# Antibody substitutions against a TNase-like domain-containing protein

The target, a TNase-like domain-containing protein: MYQYKAKLIKIVDGDTVDALIDCGFSTFKKERIRLYGINTPECRTRDKEEKKRGLAAKARLKELIKEGKNEFVVETTIDKKGKYGRLLGQLFRTEDSLQSYNDILVNEGHAKEYYGGKK

The starting antibody Fv, with heavy (HC) and light (LC) chains each numbered sequentially: VH: EVQLVESGGGLVQPGGSLRLSCAASGFTIYNYAMHWVRQAPGKGLEWVARIQVYTGTTRYADSVKGRFTISADTSKNTAYLQMNSLRAEDTAVYYCAKPASENGGPALGVWGQGTLVTVSS VL: DIQMTQSPSSLSASVGDRVTITCRASQDISTKRYKYLAWYQQKPGKAPKLLIYWADKLYSGVPSRFSGSGSGTDFTLTISSLQPEDFATYYCQQIYRFPITFGQGTKVEIK

Backbone model:
């Protein structure tokens, strides 16, 4: 399991980003990363209230990443993608940070905990 | 009810090995970080190790790097601490703990009762 | 690494007293939104219990006589009116970055 330095390409929504991942050995991969363990409201929906909350979550994630000058650390199993072709991961300000951006979004009410299927 | 129960402590000679277990109930460890924190007799708290169970990513205190290994078995809902090359200064009560998460972020909200490890000649 | 220094190491107090314990971090553990400090209570033979997180937020089930304050490097735990069950050792912990570190503890004893 690995931590990787990454540079933001695009905020897709409150729980999904595109990033350039530094895999080492001068190898860089463009990947879509899903923030593990959380779910944010959909920002591409006809539901006006859900869209408003989704845009707020997206804006907050953008603010967090911008404070890190569009660089962050992702914890992920980079060799394994979910069923939608996205890496699952946690985003951190630095390699030594305890609080993830995933956790911040939950703590601030922008996201709810979500771990996939029901069990 | 959320509970953590440690086991596997005991008396061991220097250079020996011991494996501690932390059985969890009331939640699925896969979704959380799991920590070990130790306390030498009459002393304060010292963080030992963390595993982010979903990713398998681990972090260790410098005092135990290369000797201790934290792991998890999600099918048994149990975290482990494999302790090798034990030293007298490893003598402590070992607690497992999990973050409070939504209600406290990285702060350790749930603790087990602890298990005593004594390293003595 | 972030060193956490508590003061005092021990104190004696009577039931009903106001008690203040300080914790100093060797570097700033605050951001705009978060103060990365937790407080724990530990009684002899028992595991620690979380009291305060984010420096000033009361954890679930903790009596309101406990409060936390501070920012940056300097933090305070206050017990407004000490009760018999509050005689214990108290630890601060930074929750900002690895490695996780605790203060050395403050023992609160009956006078």
């Amino acid at each position: 399991m690995y931590q990787y330095k990454a540079k933001l390409i695009k905020i897709v929504d409150g729980d999904t980003v595109d990033a350039l991942i530094d895999c080492g050995f001068s190898t860089f991969k463009k990947e879509r990363i899903r923030l593990y363990g959380i779910n944010t409201p959909e920002c591409r929906t006809r539901d006006k209230e859900e869209k408003k909350r989704g845009l707020a979550a997206k804006a907050r994630l953008k603010e967090l990443i911008k404070e890190g000058k569009n660089e962050f650390v992702v914890e992920t199993t980079i060799d394994k993608k979910g069923k939608y072709g996205r890496l699952l991961g946690q985003l951190f300000r630095t390699e030594d940070s305890l609080q993830s951006y995933n956790d911040i979004l939950v703590n601030e009410g922008h996201a709810k905990e979500y771990y996939g299927g029901k069990k | 009810e959320v509970q953590l129960v440690e086991s596997g402590g005991g008396l061991v000679q220097p250079g020996g090995s011991l494996r501690l277990s932390c059985a969890a109930s009331g939640f699925t460890i896969y979704n959380y970080a799991m920590h070990w924190v130790r306390q030498a007799p009459g002393k304060g708290l010292e963080w030992v190790a963390r595993i982010q169970v979903y990713t398998g990513t681990t972090r260790y205190a410098d005092s135990v790097k290369g000797r201790f290994t934290i792991s998890a078995d999600t099918s048994k809902n149990t975290a482990y601490l494999q302790m090798n090359s034990l030293r007298a200064e490893d003598t402590a009560v070992y607690y497992c703990a999990k973050p409070a998460s939504e209600n406290g972020g990285p702060a350790l909200g749930v603790w087990g009762q602890g298990t005593l490890v004594t390293v003595s000649s | 690494d972030i060193q956490m220094t508590q003061s005092p190491s021990s104190l004696s107090a009577s039931v009903g007293d106001r008690v203040t314990i300080t914790c100093r971090a060797s570097q700033d553990i605050s951001t705009k939104r978060y103060k990365y400090l937790a407080w724990y209570q530990q009684k002899p033979g028992k595991a620690p219990k979380l009291l305060i997180y984010w420096a000033d937020k009361l954890y679930s089930g903790v009596p309101s006589r406990f409060s936390g304050s501070g920012s940056g490097t300097d933090f305070t735990l206050t017990i407004s009116s000490l009760q018999p069950e509050d005689f214990a050792t108290y630890y601060c912990q930074q929750i900002y970055r690895f490695p996780i570190t605790f203060g050395q503890g403050t023992k609160v004893e009956i006078k």

Nothing here is measured in a lab; structures and outcomes alike are computed predictions.

## Trial 1: HC Y30G/R50Q

Does HC Y30G/R50Q improve binding to the target?

No, predicted binding worsens, so the starting design remains the parent. HC R50 forms a salt bridge with target E75, whereas neutral Q50 holds no lasting contact. HC position 30 only grazes target Y36 before and after. The lost charge pair may matter, but neither substitution is tested alone.

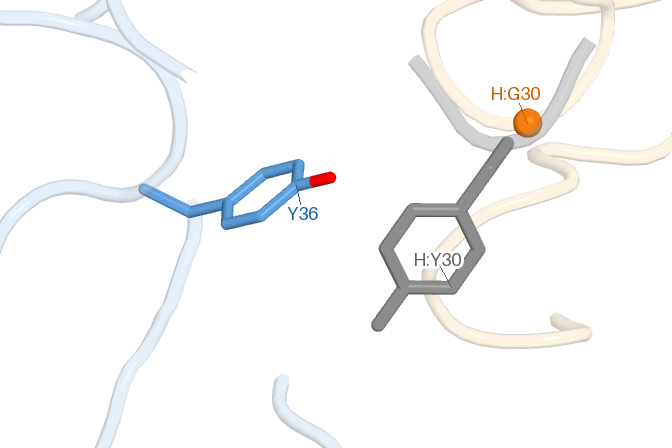
HC Y30G beside target Y36, with the old side chain gray, the new orange and the target blue. These views use one predicted model apiece and draw its polar contacts as dashes; a bond that most other predictions lack is treated as absent in the text.

## Trial 2: HC T57N, LC F98L

What does HC T57N with LC F98L do to binding?

It enhances predicted binding, and the variant becomes the parent. HC N57 still rests against target E75 and adds target Y2. LC L98 keeps its backbone hydrogen bond to target D96 and its packing against target L98. New hydrogen bonds from HC Y54 and T55 to target E75 may outweigh the loss of HC R50's salt bridge.

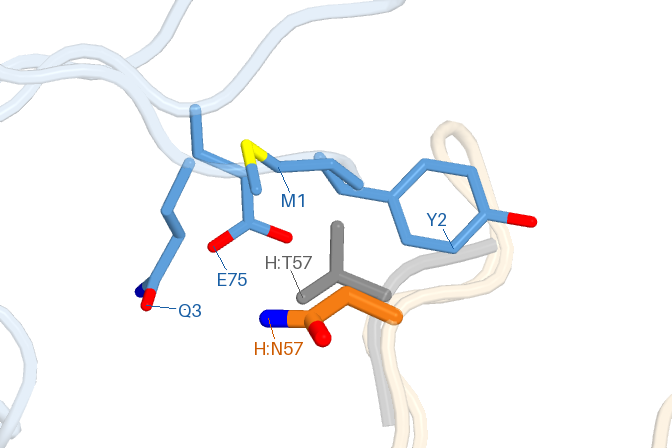
HC T57N with target M1, Y2, Q3 and E75.

## Trial 3: HC T55L/E102H, LC Y96F

Would you keep HC T55L/E102H with LC Y96F?

Drop it; predicted binding suffers. HC T55 nestles against target Y2, E75, T76 and T77 and hydrogen-bonds to E75; leucine, lacking a hydroxyl, only leans on E75. HC H102 gives up glutamate's packing against target V106 and backbone hydrogen bond to target E113. LC F96 preserves the backbone bond to target L98, so the HC changes look likelier causes.

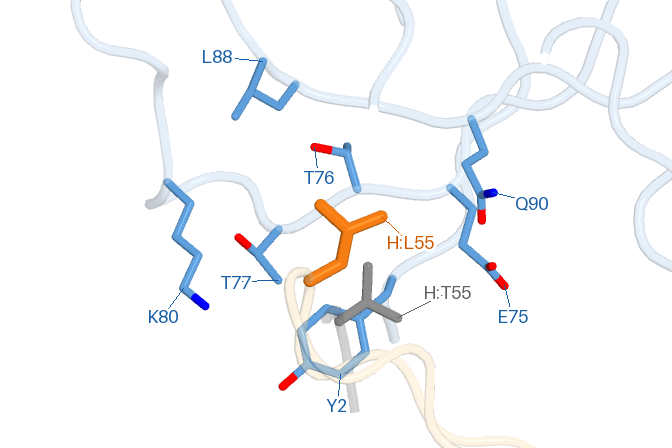
HC T55L with target Y2, E75, T76 and T77.

## Trial 4: HC Y54D, LC R33H/R97V

Does HC Y54D with LC R33H/R97V strengthen binding?

No, predicted binding is far worse, with no reliable complex modelled. In the parent, HC Y54 packs against target Y36 and Q90, while LC R33 and R97 form salt bridges with target E108 and D96, respectively. Removing two positive charges and adding a negative one probably suits this acidic surface poorly.

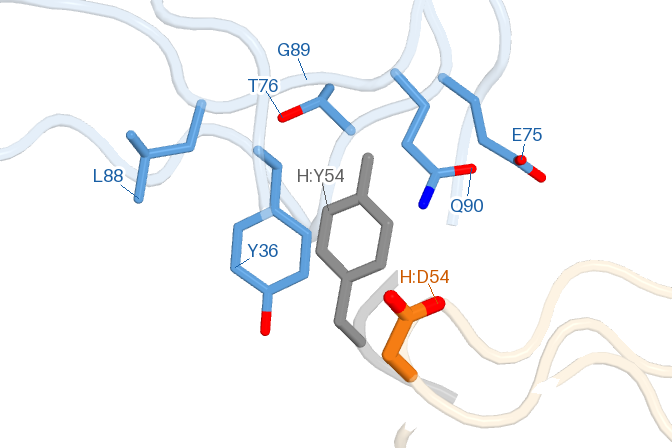
HC Y54D with target Y36, E75 and Q90.

## Trial 5: HC R59K, LC I100P

How does HC R59K with LC I100P affect binding?

It impairs predicted binding. HC R59 pairs with target D96 and hydrogen-bonds to the backbone of target E95, while K59 bonds to target Q3 instead. Lysine keeps the charge but lacks arginine's broad array of hydrogen-bond donors. LC P100 still touches target L98, though proline could also strain its loop.

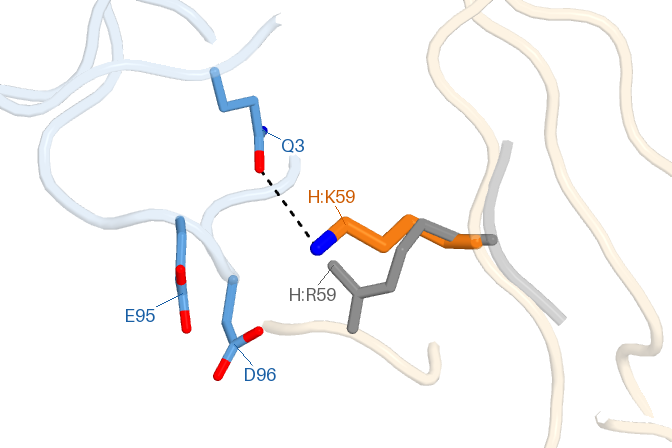
HC R59K with target Q3, E95 and D96.

## Trial 6: HC N31P/Y54T, LC L98I

Should HC N31P/Y54T with LC L98I be kept?

No; predicted binding falls. HC P31 still packs against target Y115 but loses asparagine's hydrogen bonds to Y115 and target Y36, as fits a residue with no donor. HC T54 stays against target Y36, trading its bonds to target E75 and Q90 for a backbone bond to target I78. LC I98 matches leucine's contacts.

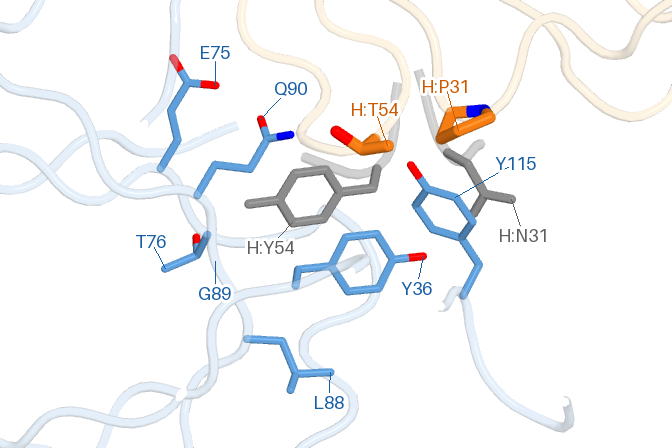
HC Y54T/N31P with target Y36, E75, Q90 and Y115.

## Trial 7: HC Q52N/T55M/P106M

Does HC Q52N/T55M/P106M improve binding?

No, predicted binding drops sharply, and the pose becomes uncertain. In the parent, HC Q52 hydrogen-bonds to target Q90, HC T55 bonds to target E75, and HC P106 sits against target L98. Shortening the first, removing the second's hydroxyl or loosening the proline's loop could each contribute.

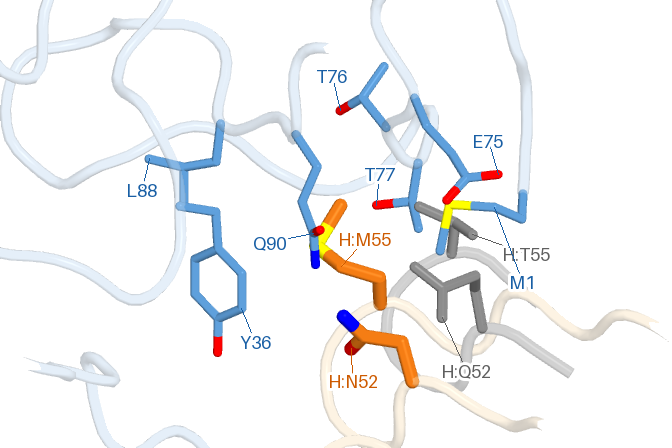
HC T55M/Q52N with target E75, T76, T77 and Q90.

## Trial 8: HC S101T/P106D

What does HC S101T/P106D do to binding?

It severely impairs predicted binding, leaving no dependable pose. HC S101 only brushes target N107 and E113, whereas HC P106 packs against target L98. Aspartate would put a charge beside that hydrophobic side chain. Both proline replacements accompany large losses, suggesting that the ring matters.

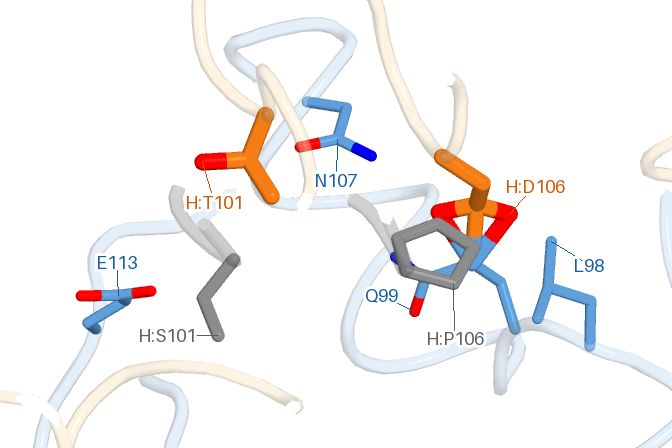
HC P106D/S101T with target L98, Q99, N107 and E113.

## Trial 9: HC N57Y/R59K/G104L

Would you keep HC N57Y/R59K/G104L or drop it?

Drop it; predicted binding suffers greatly. HC Y57 shifts from target Y2 to Q3 while still touching E75. HC K59 pairs with target D96 but again misses the E95 backbone, and HC Y54 loses its hold on target Q90. HC position 104 has no lasting contact either way, so any effect there escapes the contacts.

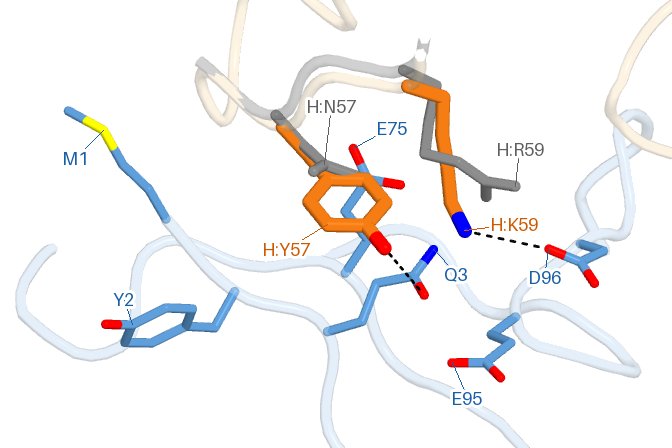
HC N57Y/R59K with target Y2, Q3, E75, E95 and D96.

## Trial 10: HC Y30W/Y54E, LC Y34L

Does HC Y30W/Y54E with LC Y34L help binding?

No, predicted binding is much worse, and no trustworthy pose emerges. HC Y30 has little contact to lose, but HC E54 would bring another acid near target E75. LC Y34 packs against target I104 and E108 and hydrogen-bonds to E108, a bond leucine's side chain cannot make.

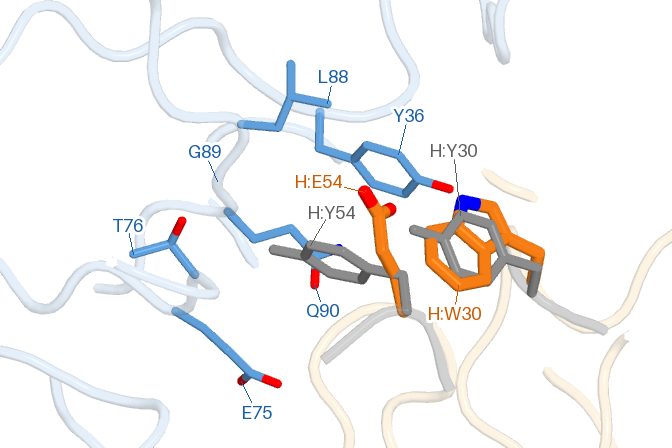
HC Y54E/Y30W laid onto the parent's pose, with target Y36, E75 and Q90.

## Trial 11: HC N31H/T55S

How does HC N31H/T55S affect binding?

It enhances predicted binding, making this the new parent. HC H31 retains the hydrogen bond to target Y36 and packing against target Y115. HC S55 touches fewer residues than threonine but still bonds to target E75, and HC R50 regains its salt bridge there. Given the leucine and methionine results, a small hydroxyl side chain seems to suit position 55.

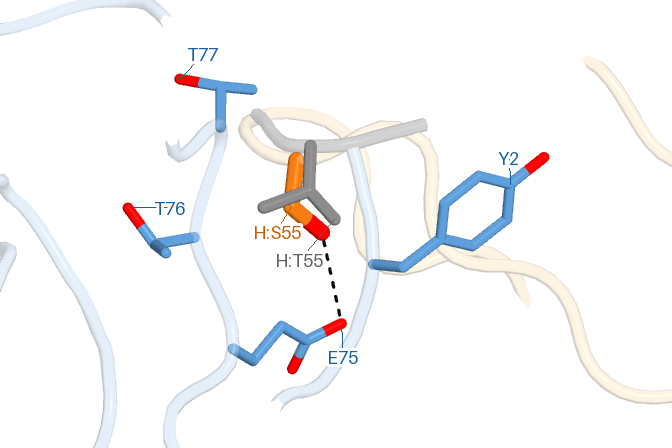
HC T55S with target Y2, E75, T76 and T77.

## Trial 12: HC Q52E, LC Y36T

Should HC Q52E with LC Y36T be kept?

No; predicted binding falls steeply, with no credible pose. HC Q52 lies against target E75, which glutamate would probably repel. LC Y36 packs against and hydrogen-bonds to target Q99, and threonine may be too short to reach it.

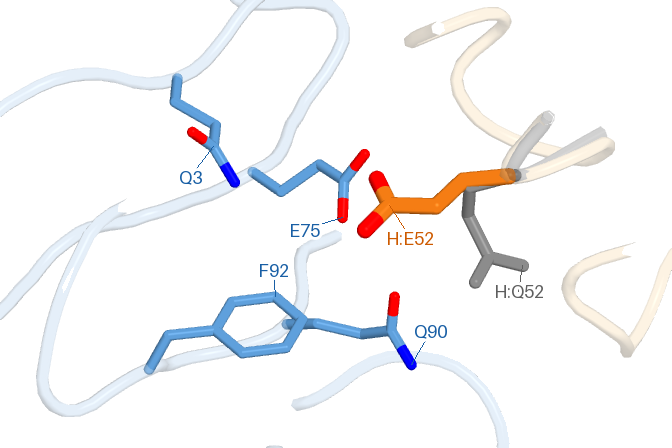
HC Q52E laid onto the parent's pose, with target Q3, E75, Q90 and F92.

## Trial 13: HC Q52Y, LC Y36K/I95F

Does HC Q52Y with LC Y36K/I95F improve binding?

No, the prediction is roughly neutral, and the parent stays. HC Y52 adds packing against target F92, LC K36 reproduces tyrosine's contacts with target Q99, and LC F95 skims target L98 as isoleucine does. Losing HC R50's salt bridge to target E75 may offset the extra packing.

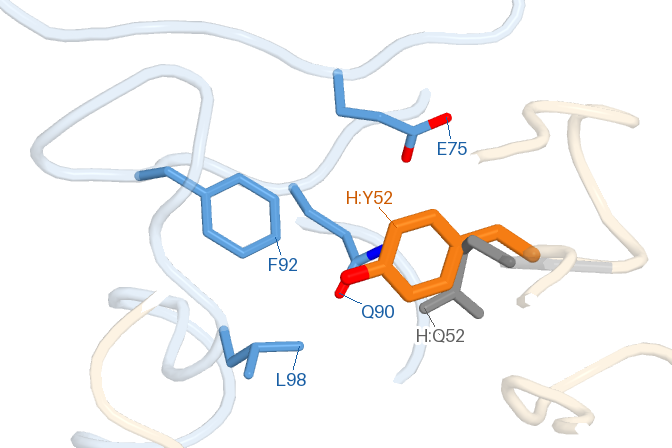
HC Q52Y with target E75, Q90, F92 and L98.

## Trial 14: HC Y54G, LC R33L/Y36R

What does HC Y54G with LC R33L/Y36R do to binding?

It greatly impairs predicted binding, and the pose is unresolved. HC G54 has no side chain to lay against target Y36, and LC L33 cannot form arginine's salt bridge with target E108. Whether LC R36 could engage target Q99, as lysine does, remains unknown.

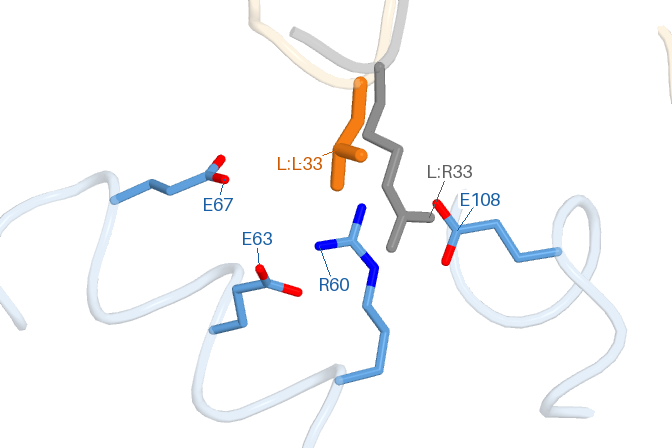
LC R33L with target R60, E63, E67 and E108.

## Trial 15: HC Q52R/Y54V/N57V

Would you keep HC Q52R/Y54V/N57V or drop it?

Keep it; predicted binding improves. HC R52 takes over the target E75 salt bridge from HC R50, packs against target F92 and hydrogen-bonds to the backbone of target S97. HC V54 sheds tyrosine's hydrogen bonds but packs against target Y36 and T77. HC V57 trades a hydrogen bond to target E75 for packing against Q3 and E75. Arginine's charge and reach plausibly help, though no substitution is isolated.

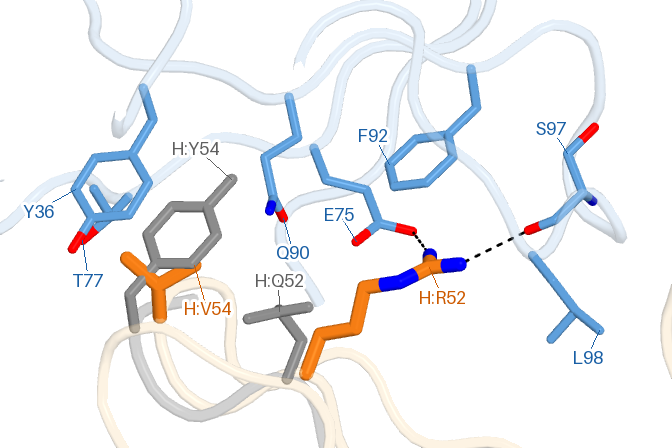
HC Y54V/Q52R with target Y36, E75, T77, F92 and S97.

## What the target wants from a binder

The best design carries HC N31H/Q52R/Y54V/T55S/T57V and LC F98L, and is predicted to bind far better than the start: VH: EVQLVESGGGLVQPGGSLRLSCAASGFTIYHYAMHWVRQAPGKGLEWVARIRVVSGVTRYADSVKGRFTISADTSKNTAYLQMNSLRAEDTAVYYCAKPASENGGPALGVWGQGTLVTVSS VL: DIQMTQSPSSLSASVGDRVTITCRASQDISTKRYKYLAWYQQKPGKAPKLLIYWADKLYSGVPSRFSGSGSGTDFTLTISSLQPEDFATYYCQQIYRLPITFGQGTKVEIK

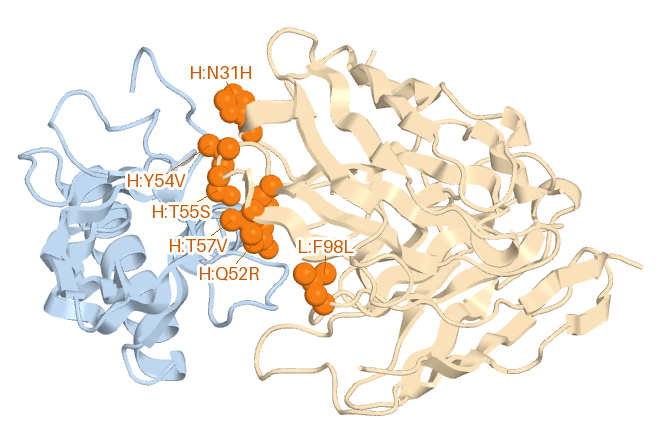
The final complex, with the target pale blue, the binder pale orange and the substituted side chains as orange spheres.

The predictions favor arginines facing the target's acids: HC R52 at E75, HC R59 at D96, and LC R33 at E63 and E108. They favor hydrogen-bonding side chains too, with HC H31 at target Y36, a small hydroxyl at HC 55 for target E75, LC Y34 at target E108, and tyrosine or lysine at LC 36 for target Q99.

Nonpolar packing completes the modelled interface. HC P106, LC L98 and LC I100 gather around target L98, and HC V54 covers target Y36, so position 54 need not be aromatic.

The predictions disfavor acids at HC 52, 54 or 106, long hydrophobic residues at HC 55, proline at HC 31, glycine at HC 54, and replacing HC R59, HC P106 or LC R33. Because every trial combines substitutions, each preference is an inference.